# Designing a minibinder against a KTSC domain-containing protein

The target is a KTSC domain-containing protein from Betaproteobacteria.

Target sequence: MRAHIPGIAIALTVGITGAAQAETVNVKYRGVLDLAPFQCESINRSSLVTRVCYDRKEQYMVIGLQGTYYHYCEIDAGTVSALRGAESMGRFYNSNIKGRFDCRTNRVPTYT

Starting binder sequence: NQQELEDLYYILLFHLQEMLDTMNDPGGRQDRQQQFDAAVNIVEGLSDDDIRQLGEMTRNREPEAYGLFRRVVREALRRRQQQQQ

The predicted pose of the binder on its target:
Amino acid sequence: MRAHIPGIAIALTVGITGAAQAETVNVKYRGVLDLAPFQCESINRSSLVTRVCYDRKEQYMVIGLQGTYYHYCEIDAGTVSALRGAESMGRFYNSNIKGRFDCRTNRVPTYT
Amino acid sequence: NQQELEDLYYILLFHLQEMLDTMNDPGGRQDRQQQFDAAVNIVEGLSDDDIRQLGEMTRNREPEAYGLFRRVVREALRRRQQQQQ
Repeated sequence: MRAHIPGIAIALTVGITGAAQAETVNVKYRGVLDLAPFQCESINRSSLVTRVCYDRKEQYMVIGLQGTYYHYCEIDAGTVSALRGAESMGRFYNSNIKGRFDCRTNRVPTYT
Repeated sequence: NQQELEDLYYILLFHLQEMLDTMNDPGGRQDRQQQFDAAVNIVEGLSDDDIRQLGEMTRNREPEAYGLFRRVVREALRRRQQQQQ
């Protein structure tokens, strides 16, 4: 009785359980992901990088590369900020991100 | 120009590295084909001089990708030849 709170989850989770989720995308090597927790920026100044989405709390980046979404784990906000400000985002990605922050060897956030 | 060539290099390298990174993944064959086709589409639209310069950049900077680069070029030239008929 004490620890059973199914009614609370049902009555008060309107915003989290299928509320107006503006967007989901398919993330390579992960599957469909809701972008609601992310701060996303569309990129028009790079031919490779098309979008940068970052969940600072989870240190989790979802990045559009030629329109396909990839993910990077345990990536610090400083590195993502440097990517967003880089003169060449393609060079920065290749030199500083690809091959690092691999979600196979770092914690992958679960959004339930 | 050189900035445009640099931008093309990193797009092309991205596709080549995705193919290399998944080379031993049996489940990745369709993805590798899509990456290959994307790279071929890029190269198919380039001048011979741009292709040569991209090849030098690849060989010098990321030599592990150079073999795949040459395969991409060979297919791009084959497709270009077919379209002239």

Every structure and binding effect described here is inferred by computation, and none has been measured.

## The face of the first helix

Step 1 takes the starting binder as its template and puts tryptophan in place of Glu6 and leucine in place of Phe14. Glu6 forms a salt bridge with target Arg91, while Phe14 rests against target Leu48, Leu65 and Tyr70. The variant is predicted to bind far worse. It has no reliable position on the target, so its contacts are unknown. The lost charge pair, the smaller hydrophobic side chain or both could be responsible.

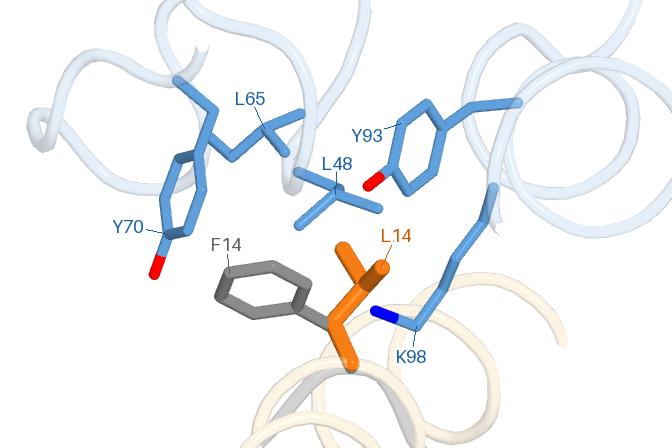
Leucine (orange) in place of binder Phe14 (gray), overlaid on the template's pose, with target Leu48, Leu65, Tyr70, Tyr93 and Lys98 (blue). The close-ups each come from a single predicted structure, whose polar contacts are dashed; only those that persist from model to model count as bonds in the text.

Step 2 introduces methionine in place of Leu13 and proline in place of Thr22. The original residues only graze target Asn94 and Tyr29, respectively. This pair comes out far behind in the prediction, with no dependable binding geometry. Such light contacts hardly explain the loss, but proline lacks a backbone amide hydrogen and may disrupt the helix.

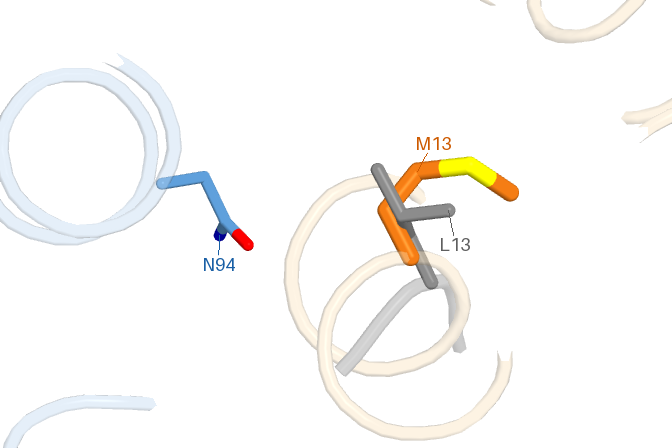
Methionine in place of binder Leu13, near target Asn94.

Step 3 tries leucine in place of His15 and isoleucine in place of Gln17. His15 hydrogen-bonds to target Gln66, and Gln17 bonds to target Asn94 while lying against Lys98. The result is expected to be a much weaker binder, and it cannot be placed with confidence. Neither new side chain can form hydrogen bonds, which suggests that at least one of these polar links matters.

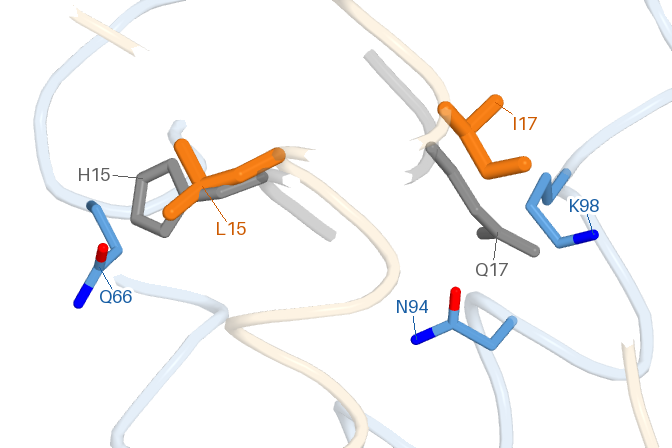
Leucine and isoleucine in place of binder His15 and Gln17, with target Gln66, Asn94 and Lys98.

Step 4 makes a single change, methionine in place of Phe14, against the target patch of Leu48, Leu65 and Tyr70. It is predicted to impair binding severely, leaving no trustworthy model of the complex. Methionine is also hydrophobic, so the patch probably needs the broad, rigid shape of the ring as well as its nonpolar character.

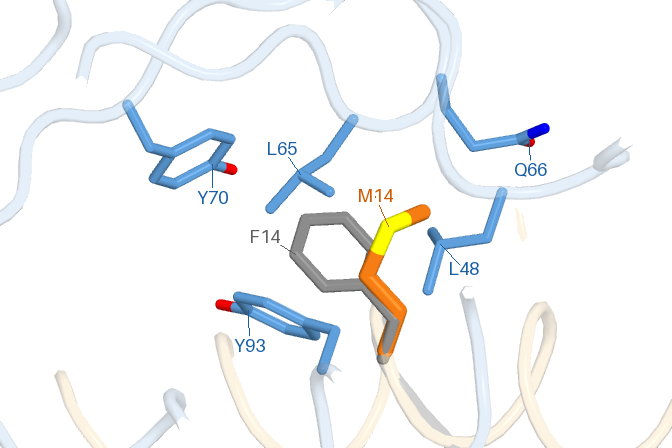
Methionine in place of binder Phe14, overlaid on the template's pose, with target Leu48, Leu65, Gln66, Tyr70 and Tyr93.

## The polar rim and the second helix

Step 5, still on the starting template, places threonine in place of His15 and tyrosine in place of Gln35. His15 bonds to target Gln66, and Gln35, on the second helix, brushes target Lys28 and Tyr70. In the prediction, the variant comes out far behind. Tyr35 hydrogen-bonds to both of those neighbors, and binder Phe14 gains contact with target Tyr93 and Lys98. However, Thr15 has no lasting partner, and binder Glu18 loses its salt bridge to Lys28 and its packing against Tyr70. The new interactions apparently fail to replace the old ones.

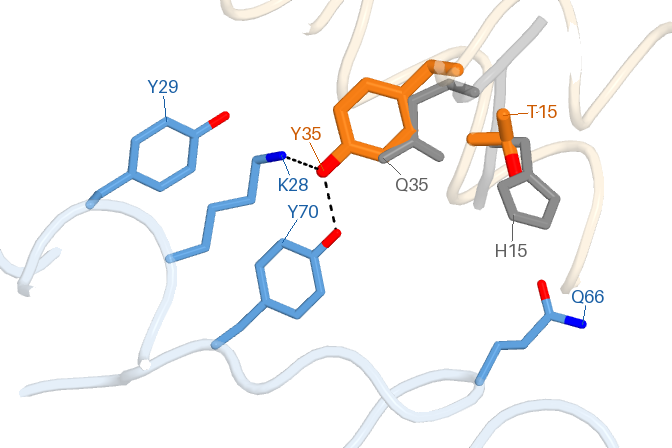
Tyrosine and threonine in place of binder Gln35 and His15, with target Lys28, Tyr29, Gln66 and Tyr70.

Step 6 uses arginine in place of Glu6, the partner of target Arg91, and asparagine in place of Glu62, a loop residue that skims target Asn94. Together they are predicted to impair binding greatly. No reliable complex emerges. Repulsion between the two arginines is a plausible cause, though the loop change may contribute.

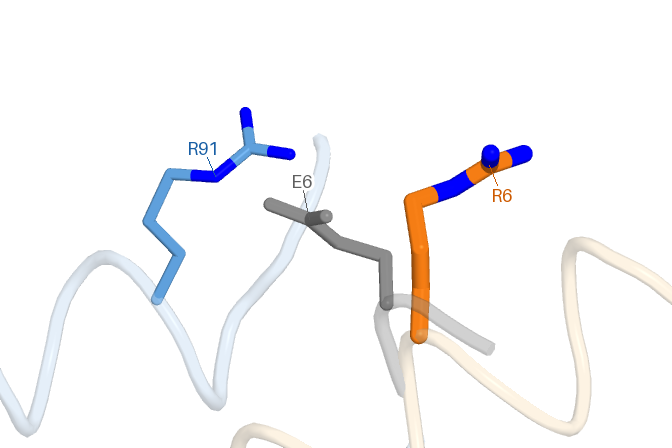
Arginine in place of binder Glu6, with target Arg91.

Step 7 brings glutamate in place of Asp21, which forms a salt bridge with target Lys98, and valine in place of Thr22, which lightly touches target Tyr29. The design is expected to be a far weaker binder. Yet Glu21 keeps the salt bridge and Val22 still grazes Tyr29, so the contacts do not explain the result.

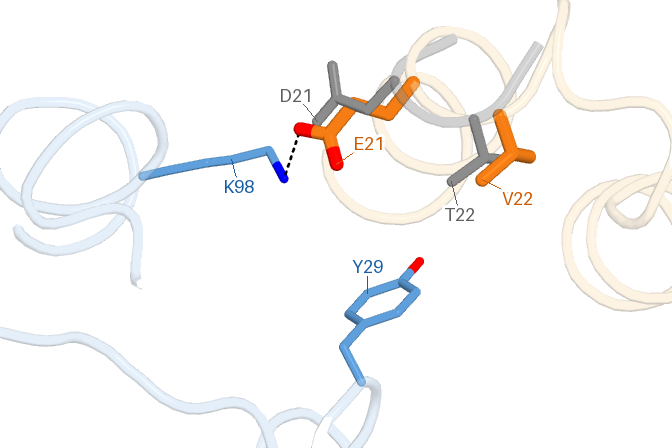
Glutamate and valine in place of binder Asp21 and Thr22, with target Tyr29 and Lys98.

Step 8 puts glutamine in place of Glu4, which has no persistent target contact, and histidine in place of Gln35, at the edge of target Lys28 and Tyr70. The variant comes out ahead in the prediction and becomes the template. Gln4 remains free of the target and His35 only brushes the same neighbors, while binder Phe14 gains contact with target Gln66. Removing a negative charge or subtly reseating the helix might help, but neither change can be credited alone.

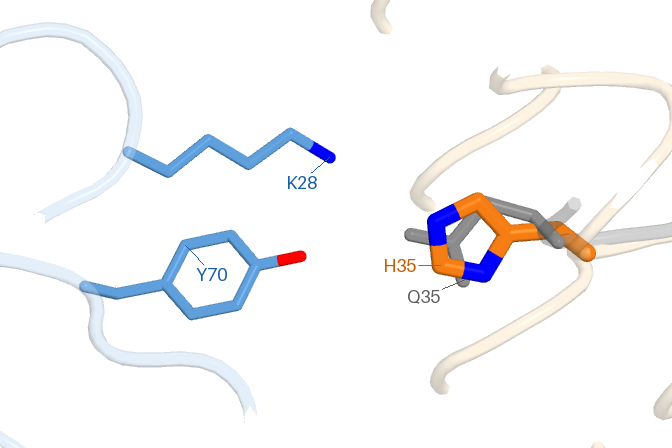
Histidine in place of binder Gln35, with target Lys28 and Tyr70.

## The middle of the first helix

Step 9 tests tyrosine in place of Ile11, which sits against target Ser47, Leu48 and Gln66. The change is predicted to improve binding and is carried forward. Tyr11 covers the same residues, and binder Asp7 now meets target Ser46 and hydrogen-bonds to the side chain and backbone of Ser47. Binder Phe14 loses its contact with Gln66, and binder Glu18 loses its bonds to target Lys28 and Tyr70. The benefit may therefore be indirect, arising from a closer fit to the target's serine loop.

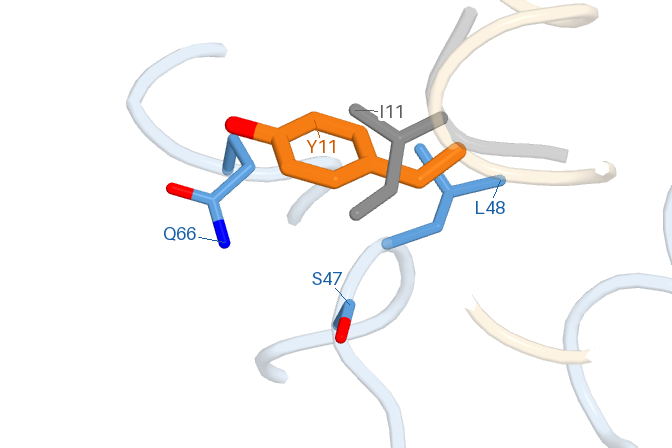
Tyrosine in place of binder Ile11, with target Ser47, Leu48 and Gln66.

Step 10 combines leucine in place of Phe14, on the target's hydrophobic patch, with glutamate in place of Gln17, which touches target Asn94 and Lys98. This variant is predicted to bind much worse than the template, and its placement is uncertain. Glutamate could in principle pair with Lys98, but any such benefit is evidently insufficient. Loss of the ring is a likely cause, given step 4.

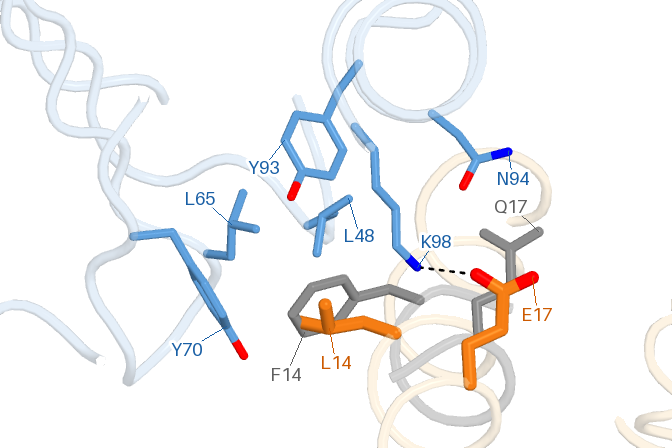
Leucine and glutamate in place of binder Phe14 and Gln17, with target Leu48, Leu65, Tyr70, Asn94 and Lys98.

Step 11 introduces isoleucine in place of Leu8, which lacks a steady target partner, and alanine in place of Tyr11, which covers target Ser47, Leu48 and Gln66. The result is expected to be a stronger binder, and both changes enter the template. Ile8 grazes Ser47, while Ala11 retains contact with Ser47 and Leu48. Binder His15 now lies against Gln66 and hydrogen-bonds to it, perhaps because alanine leaves room. Since both tyrosine and alanine appear in favored variants, size at position 11 may matter less than how its neighbors settle.

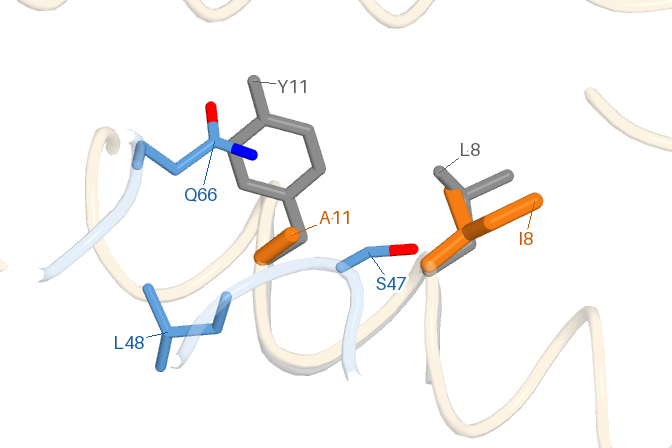
Alanine and isoleucine in place of binder Tyr11 and Leu8, with target Ser47, Leu48 and Gln66.

## The acidic side chains and their neighbors

Step 12 tries tyrosine in place of Ile8, at the edge of target Ser47, and proline in place of Glu18, which pairs with target Lys98. The combination comes out far behind in the prediction. The binder shifts: Tyr8 rests on Ser47 and makes a backbone hydrogen bond with it, Gln3 reaches target Glu87, and Asp7 bonds to target Ser46 and Ser88. Farther along, binder Gln17 loses target Asn94 and Lys98, and binder Asp21 loses its salt bridge. Proline probably distorts the helix, although the bulky tyrosine could also drive the shift.

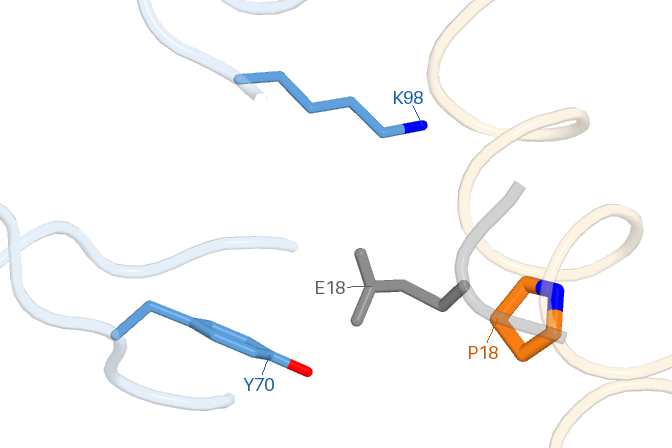
Proline in place of binder Glu18, with target Tyr70 and Lys98.

Step 13 puts aspartate in place of Glu6, which both lies along target Arg91 and forms a salt bridge with it. Predicted binding is essentially unchanged, and the template keeps Glu6. The shorter Asp6 gives up the packing but preserves the bridge, suggesting that charge matters more here than length.

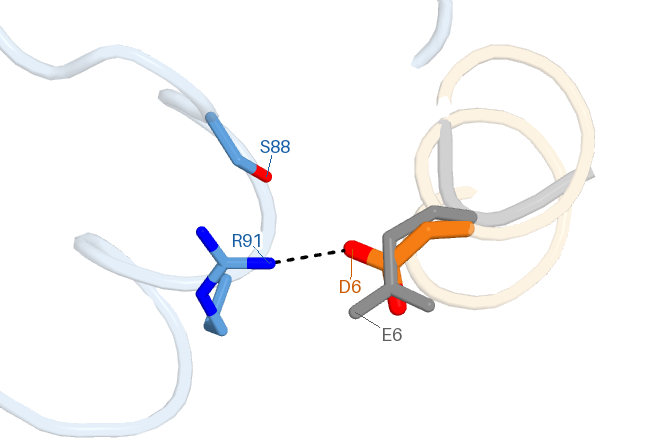
Aspartate in place of binder Glu6, with target Ser88 and Arg91.

Step 14 pairs methionine in place of Leu13, which skims target Asn94, with tyrosine in place of Glu18, a salt-bridge partner of target Lys98. The variant is predicted to bind worse. Met13 makes no lasting contact, and Tyr18 hydrogen-bonds to target Tyr29. That neutral bond may be a poor exchange for the charge pair, though the methionine's share is unknown.

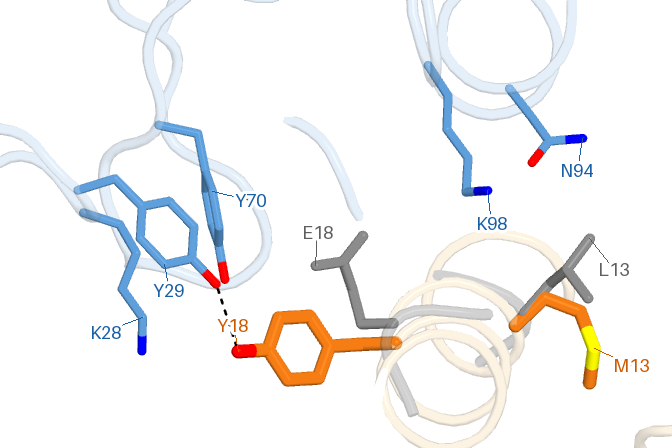
Tyrosine and methionine in place of binder Glu18 and Leu13, with target Lys28, Tyr29, Tyr70, Asn94 and Lys98.

Step 15 uses alanine in place of Asp7 and phenylalanine in place of Leu13. Asp7 nestles against target Ser46 and Ser47 and hydrogen-bonds to the latter, whereas Leu13 only grazes target Asn94. These changes are predicted to impair binding sharply, and no dependable complex results. Alanine cannot reproduce the carboxylate's bonds, which offers one explanation, but the added ring may also interfere.

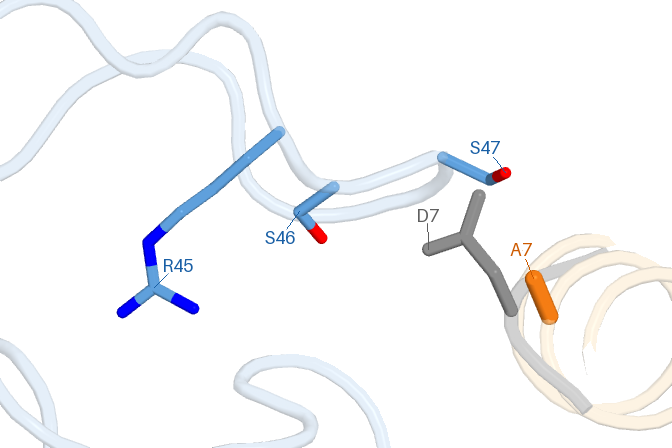
Alanine in place of binder Asp7, with target Arg45, Ser46 and Ser47.

Step 16 alters that same contact with the target's serine loop on its own, with threonine in place of Asp7. The design is expected to be a much weaker binder. Thr7 still touches Ser46 and Ser47, but the hydrogen bonds are gone. Occupying the space appears insufficient, probably because a short hydroxyl side chain cannot match the reach and accepting geometry of a carboxylate.

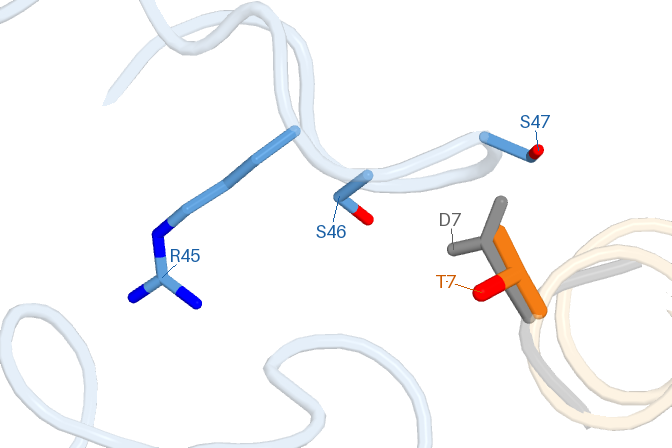
Threonine in place of binder Asp7, with target Arg45, Ser46 and Ser47.

## The interface as a whole

The best design is the template from step 11, which is predicted to bind far better than the starting binder. It carries glutamine in place of Glu4, isoleucine in place of Leu8, alanine in place of Ile11 and histidine in place of Gln35.

Final binder sequence: NQQQLEDIYYALLFHLQEMLDTMNDPGGRQDRQQHFDAAVNIVEGLSDDDIRQLGEMTRNREPEAYGLFRRVVREALRRRQQQQQ

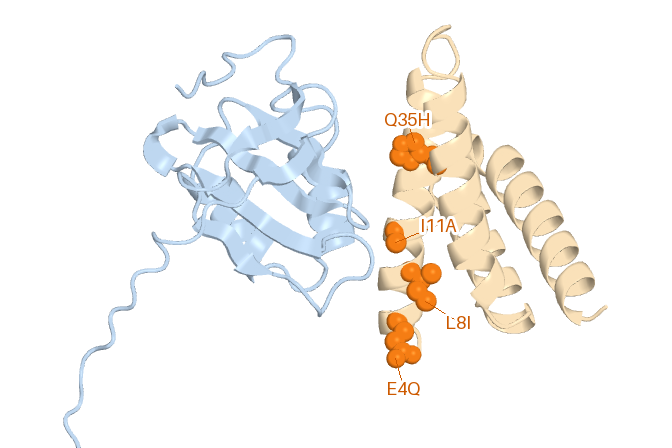
The final complex, with the target in pale blue, the binder in pale orange and side chains that differ from the start as orange spheres.

The predictions favor an unbroken first helix with an aromatic center. Binder Phe14 fits against target Leu48, Leu65 and Tyr70, and binder Tyr10, never varied, lies on target Gly90, Arg91 and Asn94. Position 11 is more tolerant, and alanine suffices there alongside Ile8.

Around this center, they favor specific polar partners. On the binder, these are aspartate at 7 for target Ser47, either acidic residue at 6 for target Arg91, histidine at 15 for target Gln66, and glutamine at 17 for target Asn94. Binder Glu18 and Asp21 pair with target Lys98. From the second helix, Asp31 forms a salt bridge with target Lys28, and His35 hydrogen-bonds to that lysine in the final model.

The case is clearest for Phe14 and Asp7, where single changes cause large predicted losses. With less certainty, because the changes come in pairs, the predictions also disfavor proline in the first helix, loss of the negative charge at 6 or 18, and removal of the hydrogen-bonding side chains at 15 and 17. They tend to favor designs that keep both ends of the helix engaged over those that gain contacts at one end by releasing the other.